The target was a hemerythrin domain-containing protein from Chitinophagaceae.

Target sequence: MKRDEAIAPLSREHHSTLILAQLLKLHAPVYNGLPASVADKITYAREQFNSTIQHHFQQEENMLELTKGINTEMDTLAGEIKNEHRQLTALFNSLDTAADPEKTMDTLANMLQDHIRKEERVLFPLLQQHCTEDQLQQVHKLLH

Starting binder sequence: QEERELSEGELQFIRNVVRSHVDTFYVDEDEAEEFGEELFEKLVEVLKIKNVPVNMEELAELIEEIMEELEEEREEEQQ

The predicted pose of the binder on its target:
């Protein structure tokens, strides 16, 4: 499915986040030049969260506010997305103090992957289908 | 500057990334070539940023192979 240009910046950011998710999975294969140790993976994950992912979540929530009220299905989904952002943020913030950091990283990886899949396969198509041209123009201004 | 062959582990990591992308974005057959090009560019960007030598021809062939395998899986699921 082709992504509307208004939303495309969010989809482009999903590529690096999916790569992070693969890196954090339990038994992830080693790629030379990417973090391999638990400690290095935690440092990398927190750097990605602080530099990019936190802002990405905020931009998505800003978009969801601009498109609020189209219908009940989309408003319910927006609530789910926002809740998932809170859960993911808590997981990222817990990595330094986790009792079982490999398990915590794997949980974060799977949740990130499922979250992004929901956005790409459910949320974004619904936005493209139901947003007016004026709403998409507002989203374009927000994300560009 | 030297290009190197990717290890078995490195190839498996790339395969895992490609599969997760195809599963996430749900690529139509009509869009598969454009999607493969975009994914290739992102993989090069991310891997290059970490200063890891990458065999570009080998990577492109791997992406194409995985896209073909997923297409075959879709056809088999119709049975």
């Amino acid at each position: 499915m082709k992504r509307d240009e208004a939303i495309a910046p969010l989809s482009r950011e999903h590529h690096s986040t999916l790569i992070l998710a693969q890196l954090l999975k339990l038994h992830a294969p080693v790629y030379n030049g990417l973090p391999a140790s638990v400690a290095d993976k935690i440092t990398y994950a927190r750097e990605q969260f602080n530099s990019t992912i936190q802002h990405h979540f905020q931009q998505e929530e800003n978009m969801l506010e601009l498109t609020k009220g189209i219908n009940t299905e989309m408003d319910t989904l927006a609530g789910e997305i926002k809740n998932e952002h809170r859960q993911l943020t808590a997981l990222f913030n817990s990595l330094d103090t986790a009792a079982d950091p490999e398990k915590t990283m794997d949980t974060l990886a799977n949740m990130l992957q499922d979250h992004i899949r929901k956005e790409e396969r459910v949320l974004f198509p619904l936005l493209q289908q139901h947003c007016t041209e004026d709403q998409l123009q507002q989203v374009h201004k927000l994300l560009h | 500057q030297e290009e190197r062959e990717l290890s078995e582990g490195e190839l498996q990591f790339i395969r895992n990334v490609v599969r997760s992308h195809v599963d996430t974005f749900y690529v139509d057959e009509d869009e598969a070539e454009e999607f493969g090009e975009e994914l290739f560019e992102k993989l090069v960007e991310v891997l290059k940023i970490k200063n890891v030598p990458v065999n570009m021809e080998e990577l492109a062939e791997l992406i194409e192979e995985i896209m073909e395998e997923l297409e075959e899986e879709r056809e088999e699921e119709q049975q």

All structures and binding effects described here were computed rather than measured.

The first variant made the replacements Y26E and K50F in the binder, and its predicted hold on the target was tighter. In a binder loop, E26 kept the tyrosine's contact with target R121 and added a salt bridge. In the second helix, F50 kept the lysine's contacts with target L34 and Y44, left G33 and reached L23 and A36. An acid suits an arginine and an aromatic ring suits a greasy patch, so either could have helped. Both were carried forward in the current lead.

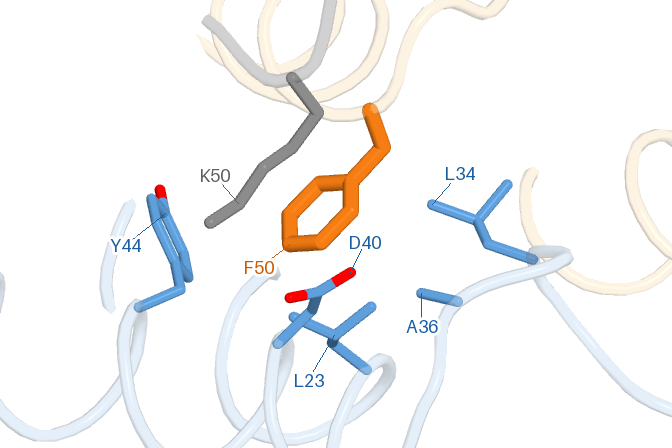
K50F near target L23, L34, A36, D40 and Y44, with the old binder laid onto the new pose, the old side chain gray, the new one orange and target residues blue. These views use one predicted model apiece and draw its polar contacts as dashes; the discussion ignores those that don't recur across predictions.

After N16D and K42R, the binder showed about the same predicted affinity as the current lead. In the first helix, N16 had only brushed target Q22, whereas D16 rested against Q22 and Y31 and hydrogen-bonded to the latter. Binder S20 lost Q22, perhaps offsetting this. R42, a similarly long cation, met target H15 as the lysine had. Neither replacement was kept.

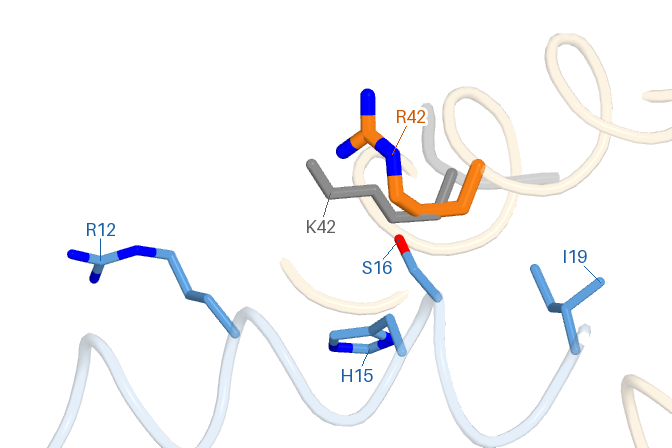
K42R beside target R12, H15, S16 and I19.

With L47G in the binder's second helix, the complex was predicted to form less readily, and the variant was dropped. The leucine had only grazed target L34, and glycine made no lasting contact. That small loss hardly explained the result. Glycine favors helices poorly and leaves a cavity, so the binder's own fold may have suffered.

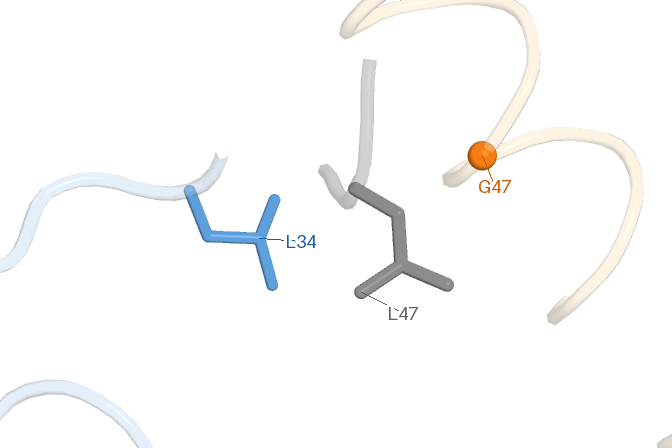
L47G near target L34.

The pair V17A and L39E worsened modelled binding greatly and was discarded. Binder V17 had sat against target I19 and Q22, which alanine scarcely reached. Binder L39 had lightly touched target H15, while glutamate had no stable partner. Lost hydrophobic contact at 17 or a charge disturbing the binder's core at 39 could have been responsible.

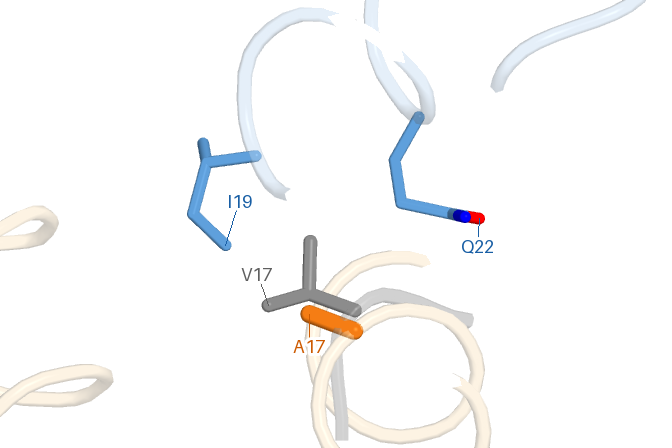
V17A beside target I19 and Q22.

With N16D alone, the binder's computed affinity seemed the same as the current lead's. The aspartate again lay against target Q22 and hydrogen-bonded to target Y31, and binder S20 again lost Q22. These shifts therefore did not need K42R, and the extra hydrogen bond brought no net benefit. N16 stayed.

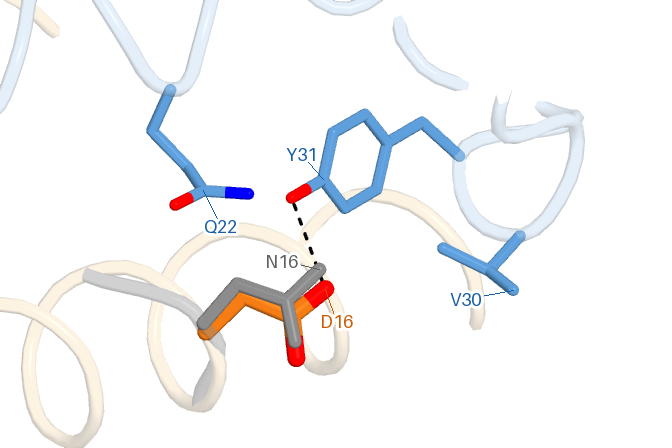
N16D with target Q22, V30 and Y31.

The next replacements were D28E and I49A, and the predicted hold on the target was tighter. Binder loop residue D28 had just skimmed target M1 and K2, while the longer glutamate hydrogen-bonded to the M1 backbone. In the second helix, alanine kept the isoleucine's contact with target Y44. Better reach at 28 or less bulk and greater helix propensity at 49 might have accounted for the gain. Both entered the current lead.

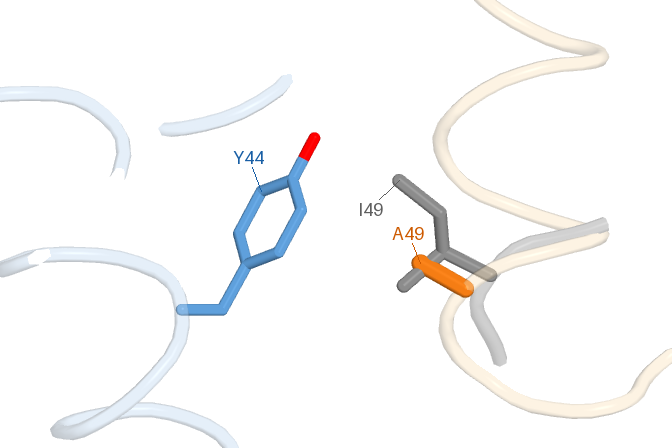
I49A next to target Y44.

After E31G, predicted affinity was on a par with the current lead. The glutamate, in the binder's second helix, had leaned on target K2, and glycine had no persistent contact. Binder E34 gained a salt bridge with target R12, which may have compensated. The contact near the target's N terminus appeared dispensable, but the replacement was not adopted.

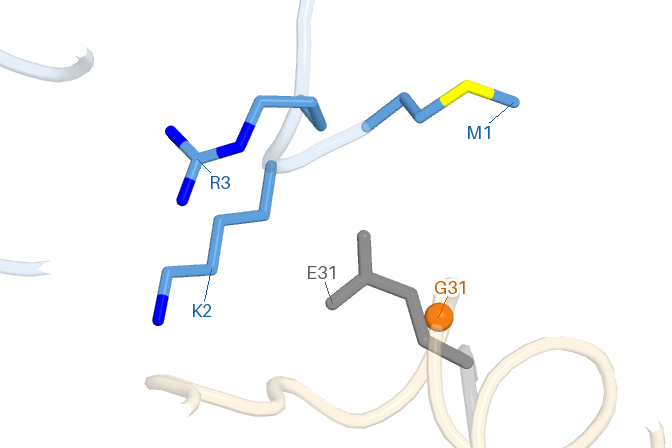
E31G near target M1, K2 and R3.

With V17W and K42S, the complex was expected to form about as readily as before. Binder W17 retained the valine's contacts with target I19 and Q22, added L18 and hydrogen-bonded to the H15 backbone, while binder H21 lost its own bond to that backbone. Binder S42 still touched target H15 but no longer S16. Position 17 apparently had room for a large ring, though opposing effects could have cancelled. The current lead stood.

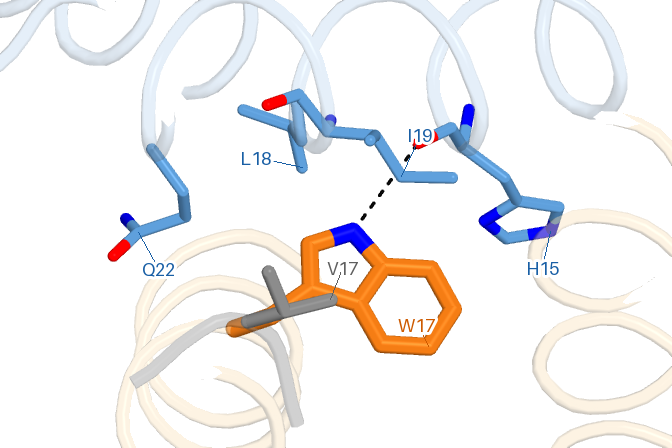
V17W among target H15, L18, I19 and Q22.

L39Q, in the binder's second helix, worsened predicted binding and was set aside. Leucine had made only glancing contact with target H15 and I19, and glutamine just grazed H15. Since both polar residues tried here appeared in poorer variants, the leucine probably supported the packing of the binder's helices more than it gripped the target.

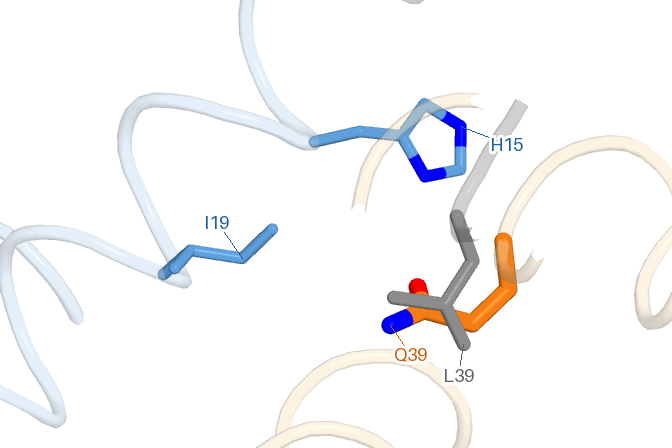
L39Q near target H15 and I19.

The variant carrying D23K and E38V seemed to match the current lead in modelled affinity, and was not kept. Binder D23, late in the first helix, had made backbone hydrogen bonds with target R117 and R121, and lysine preserved the one to R121. Binder V38 kept the glutamate's contact with target H15 but lost R12. Removing acids beside arginines might have seemed costly, but neither had formed a salt bridge in the current lead.

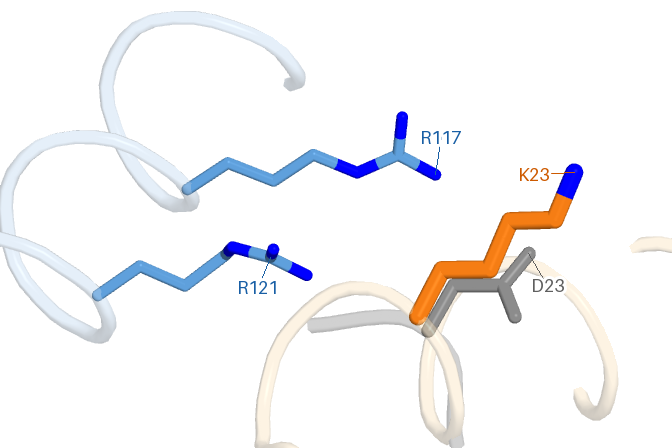
D23K with target R117 and R121.

D23E came next, and the predicted hold was neither tighter nor looser. Binder E23 kept the backbone hydrogen bond to target R117 and lost the one to R121. With either charge tolerated, side-chain identity seemed to matter little here, as suits a contact made through the backbone. The aspartate remained.

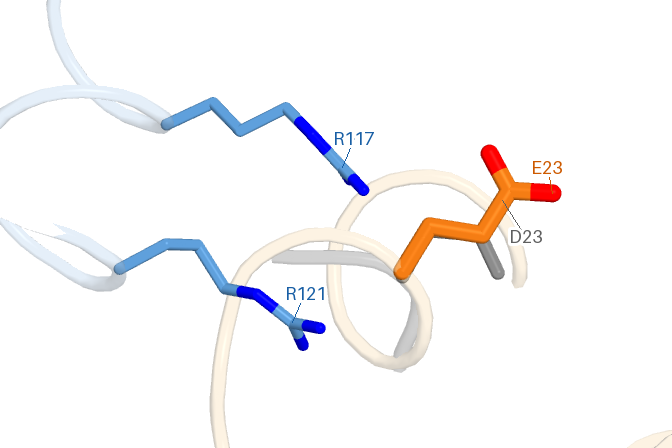
D23E with target R117 and R121.

After E8D and E28Q, the binder was predicted to equal the current lead in affinity, and neither replacement was retained. Binder position 8 had no lasting target contact with either acid. Q28 lost the glutamate's hydrogen bond to the backbone of target M1 and only brushed that residue. This cast doubt on that bond as the source of the earlier gain, without proving I49A responsible.

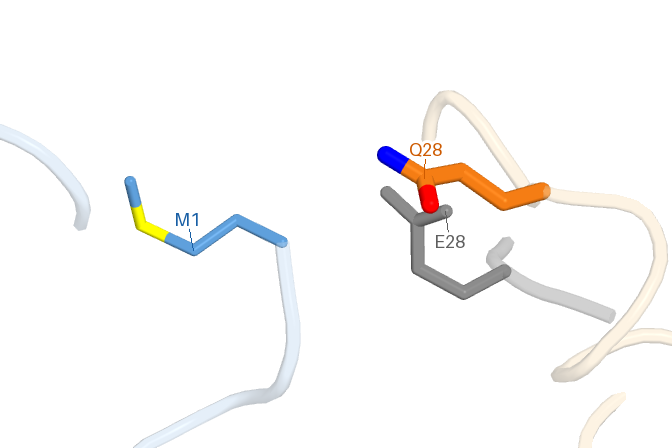
E28Q near target M1.

With E38N, the modelled complex formed as readily as before. Like valine earlier, asparagine at this second-helix position of the binder kept target H15 and gave up R12. Neither the charge nor the reach to R12 appeared necessary. The current lead was unchanged.

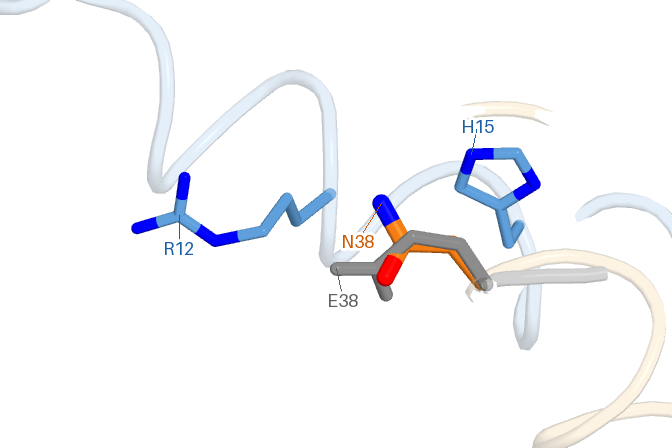
E38N beside target R12 and H15.

F13K, in the binder's first helix, worsened computed binding sharply and was rejected. The phenylalanine had nestled against target Q22, L23 and L34. Lysine instead lay by target H27 and G33, hydrogen-bonding to H27 and the Q22 backbone, and binder F50 lost target L34 too. New polar bonds evidently could not replace a ring covering the two leucines.

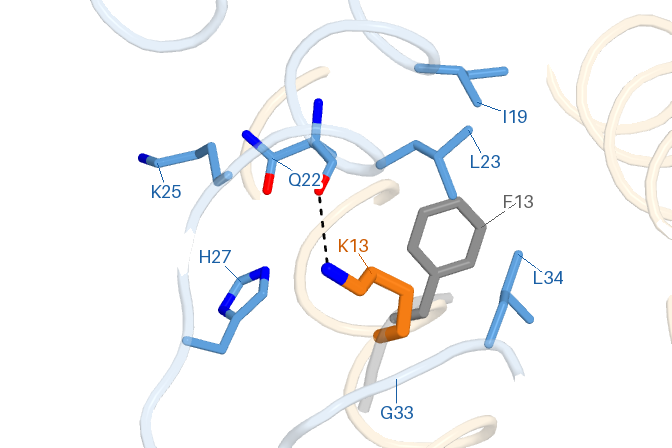
F13K with target I19, Q22, L23, K25, H27, G33 and L34.

The S20L variant's predicted affinity was higher than the current lead's. In the binder's first helix, serine had met only target Q22, whereas leucine also spanned target L18 and Q113. It probably buried nonpolar surface that serine was too small to cover, even though binder V17 and H21 lost contact with target I19. This variant became the current lead.

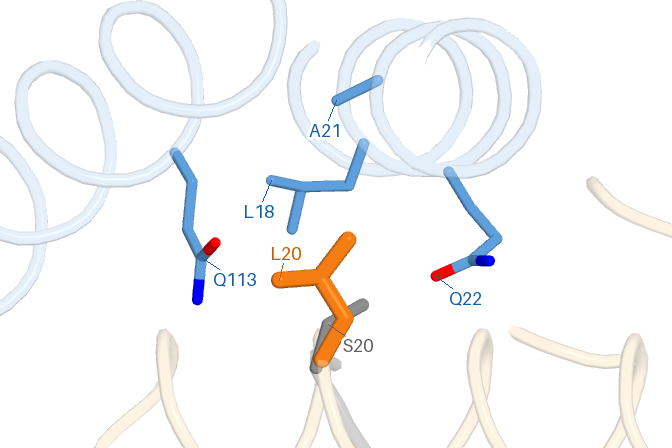
S20L among target L18, A21, Q22 and Q113.

The replacements L11M and F25M followed, and the predicted hold was looser, so neither was kept. Binder position 11 stayed clear of the target with either residue. In the binder's loop, M25 touched target H15, L18 and E120 as the phenylalanine had, but lost a backbone hydrogen bond to R121. A rigid ring may have seated the loop better than a flexible chain, though an internal effect of L11M could not be excluded.

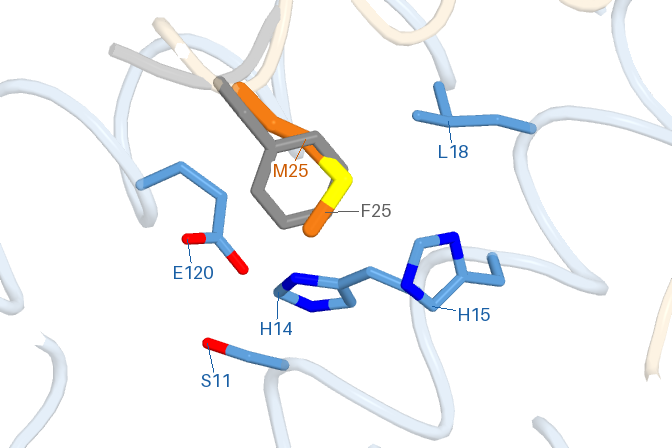
F25M with target S11, H14, H15, L18 and E120.

After L20S and K42L, the binder showed a loss in predicted affinity, and the current lead stayed. Serine gave up the leucine's contacts with target L18 and Q113, keeping only Q22. Binder L42 added target S16 and I19 to the lysine's contact with H15. Undoing S20L was the likelier cause, since that replacement had helped on its own, and the wider contact at 42 did not rescue the variant.

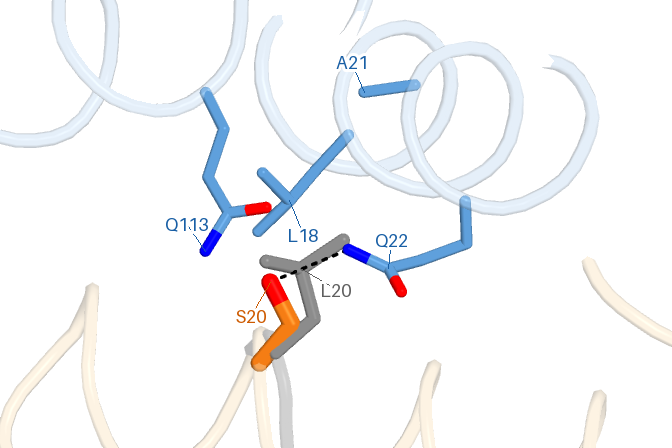
L20S among target L18, A21, Q22 and Q113.

With E10Y and L43W, the complex was predicted to form far less readily, and the pair was dropped. Binder Y10 still met target Y31 but lost the glutamate's hydrogen bond to the N32 backbone. Binder W43 kept the leucine's contact with target I19 and added Y31. Farther away, binder D23 and T24 lost target R117. The bond to N32 had come and gone in other variants, so crowding by a bulky ring seemed more plausible, although neither replacement was tested alone.

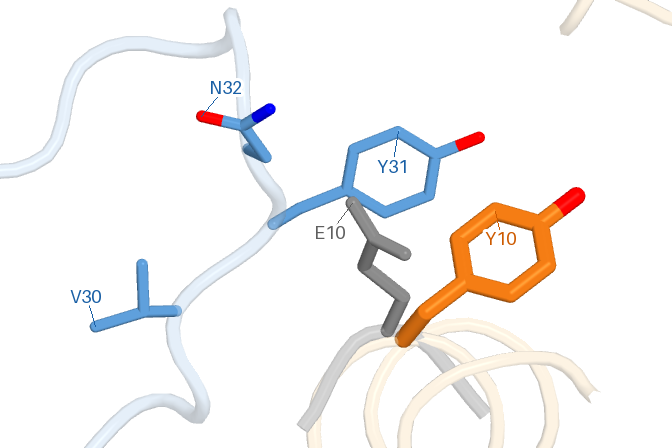
E10Y beside target V30, Y31 and N32.

The best design overall was the S20L variant, which also carried Y26E, D28E, I49A and K50F. Its predicted binding was far better than the starting binder's, and its interface was modelled with confidence.

Final binder sequence: QEERELSEGELQFIRNVVRLHVDTFEVEEDEAEEFGEELFEKLVEVLKAFNVPVNMEELAELIEEIMEELEEEREEEQQ

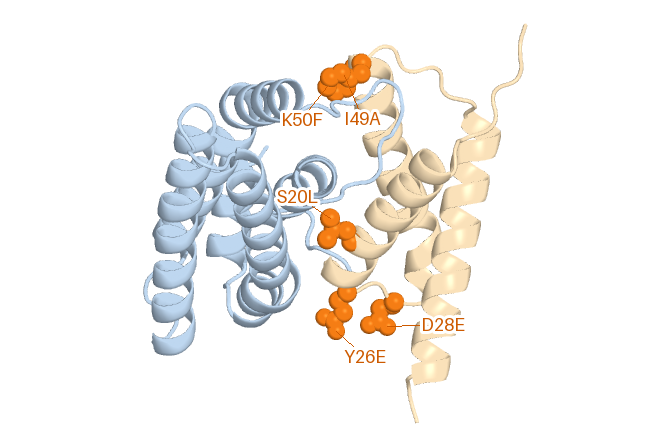
The whole final complex, with the target pale blue, the binder pale orange and side chains that differ from the start as orange spheres.

For this target, the predictions favored nonpolar coverage of two neighboring areas. Around target L23, Y31, L34 and Y44, they favored an aromatic ring at binder 13 and, less certainly, at 50. Along target H15, L18, I19 and Q22, they favored leucine over serine at binder 20, and probably a hydrophobe larger than alanine at 17 and phenylalanine at 25. Binder H21 supplied hydrogen bonding to target H15, and binder 23 to 25 held the target's R117 and R121 region through backbone bonds, though alternatives at 21 and 24 went untested. Glutamate at 26 and 28 and alanine at 49 arrived in favorable pairs, with their individual worth unresolved.

Binder positions 16, 23, 31 and 38, and probably 8 and 42, tolerated the replacements tried, and extra hydrogen bonds alone promised little. The predictions favored keeping leucine at 39 and 47 despite their modest target contacts. They argued against lysine at 13, polar residues at 39, glycine at 47, and large aromatics placed together at 10 and 43.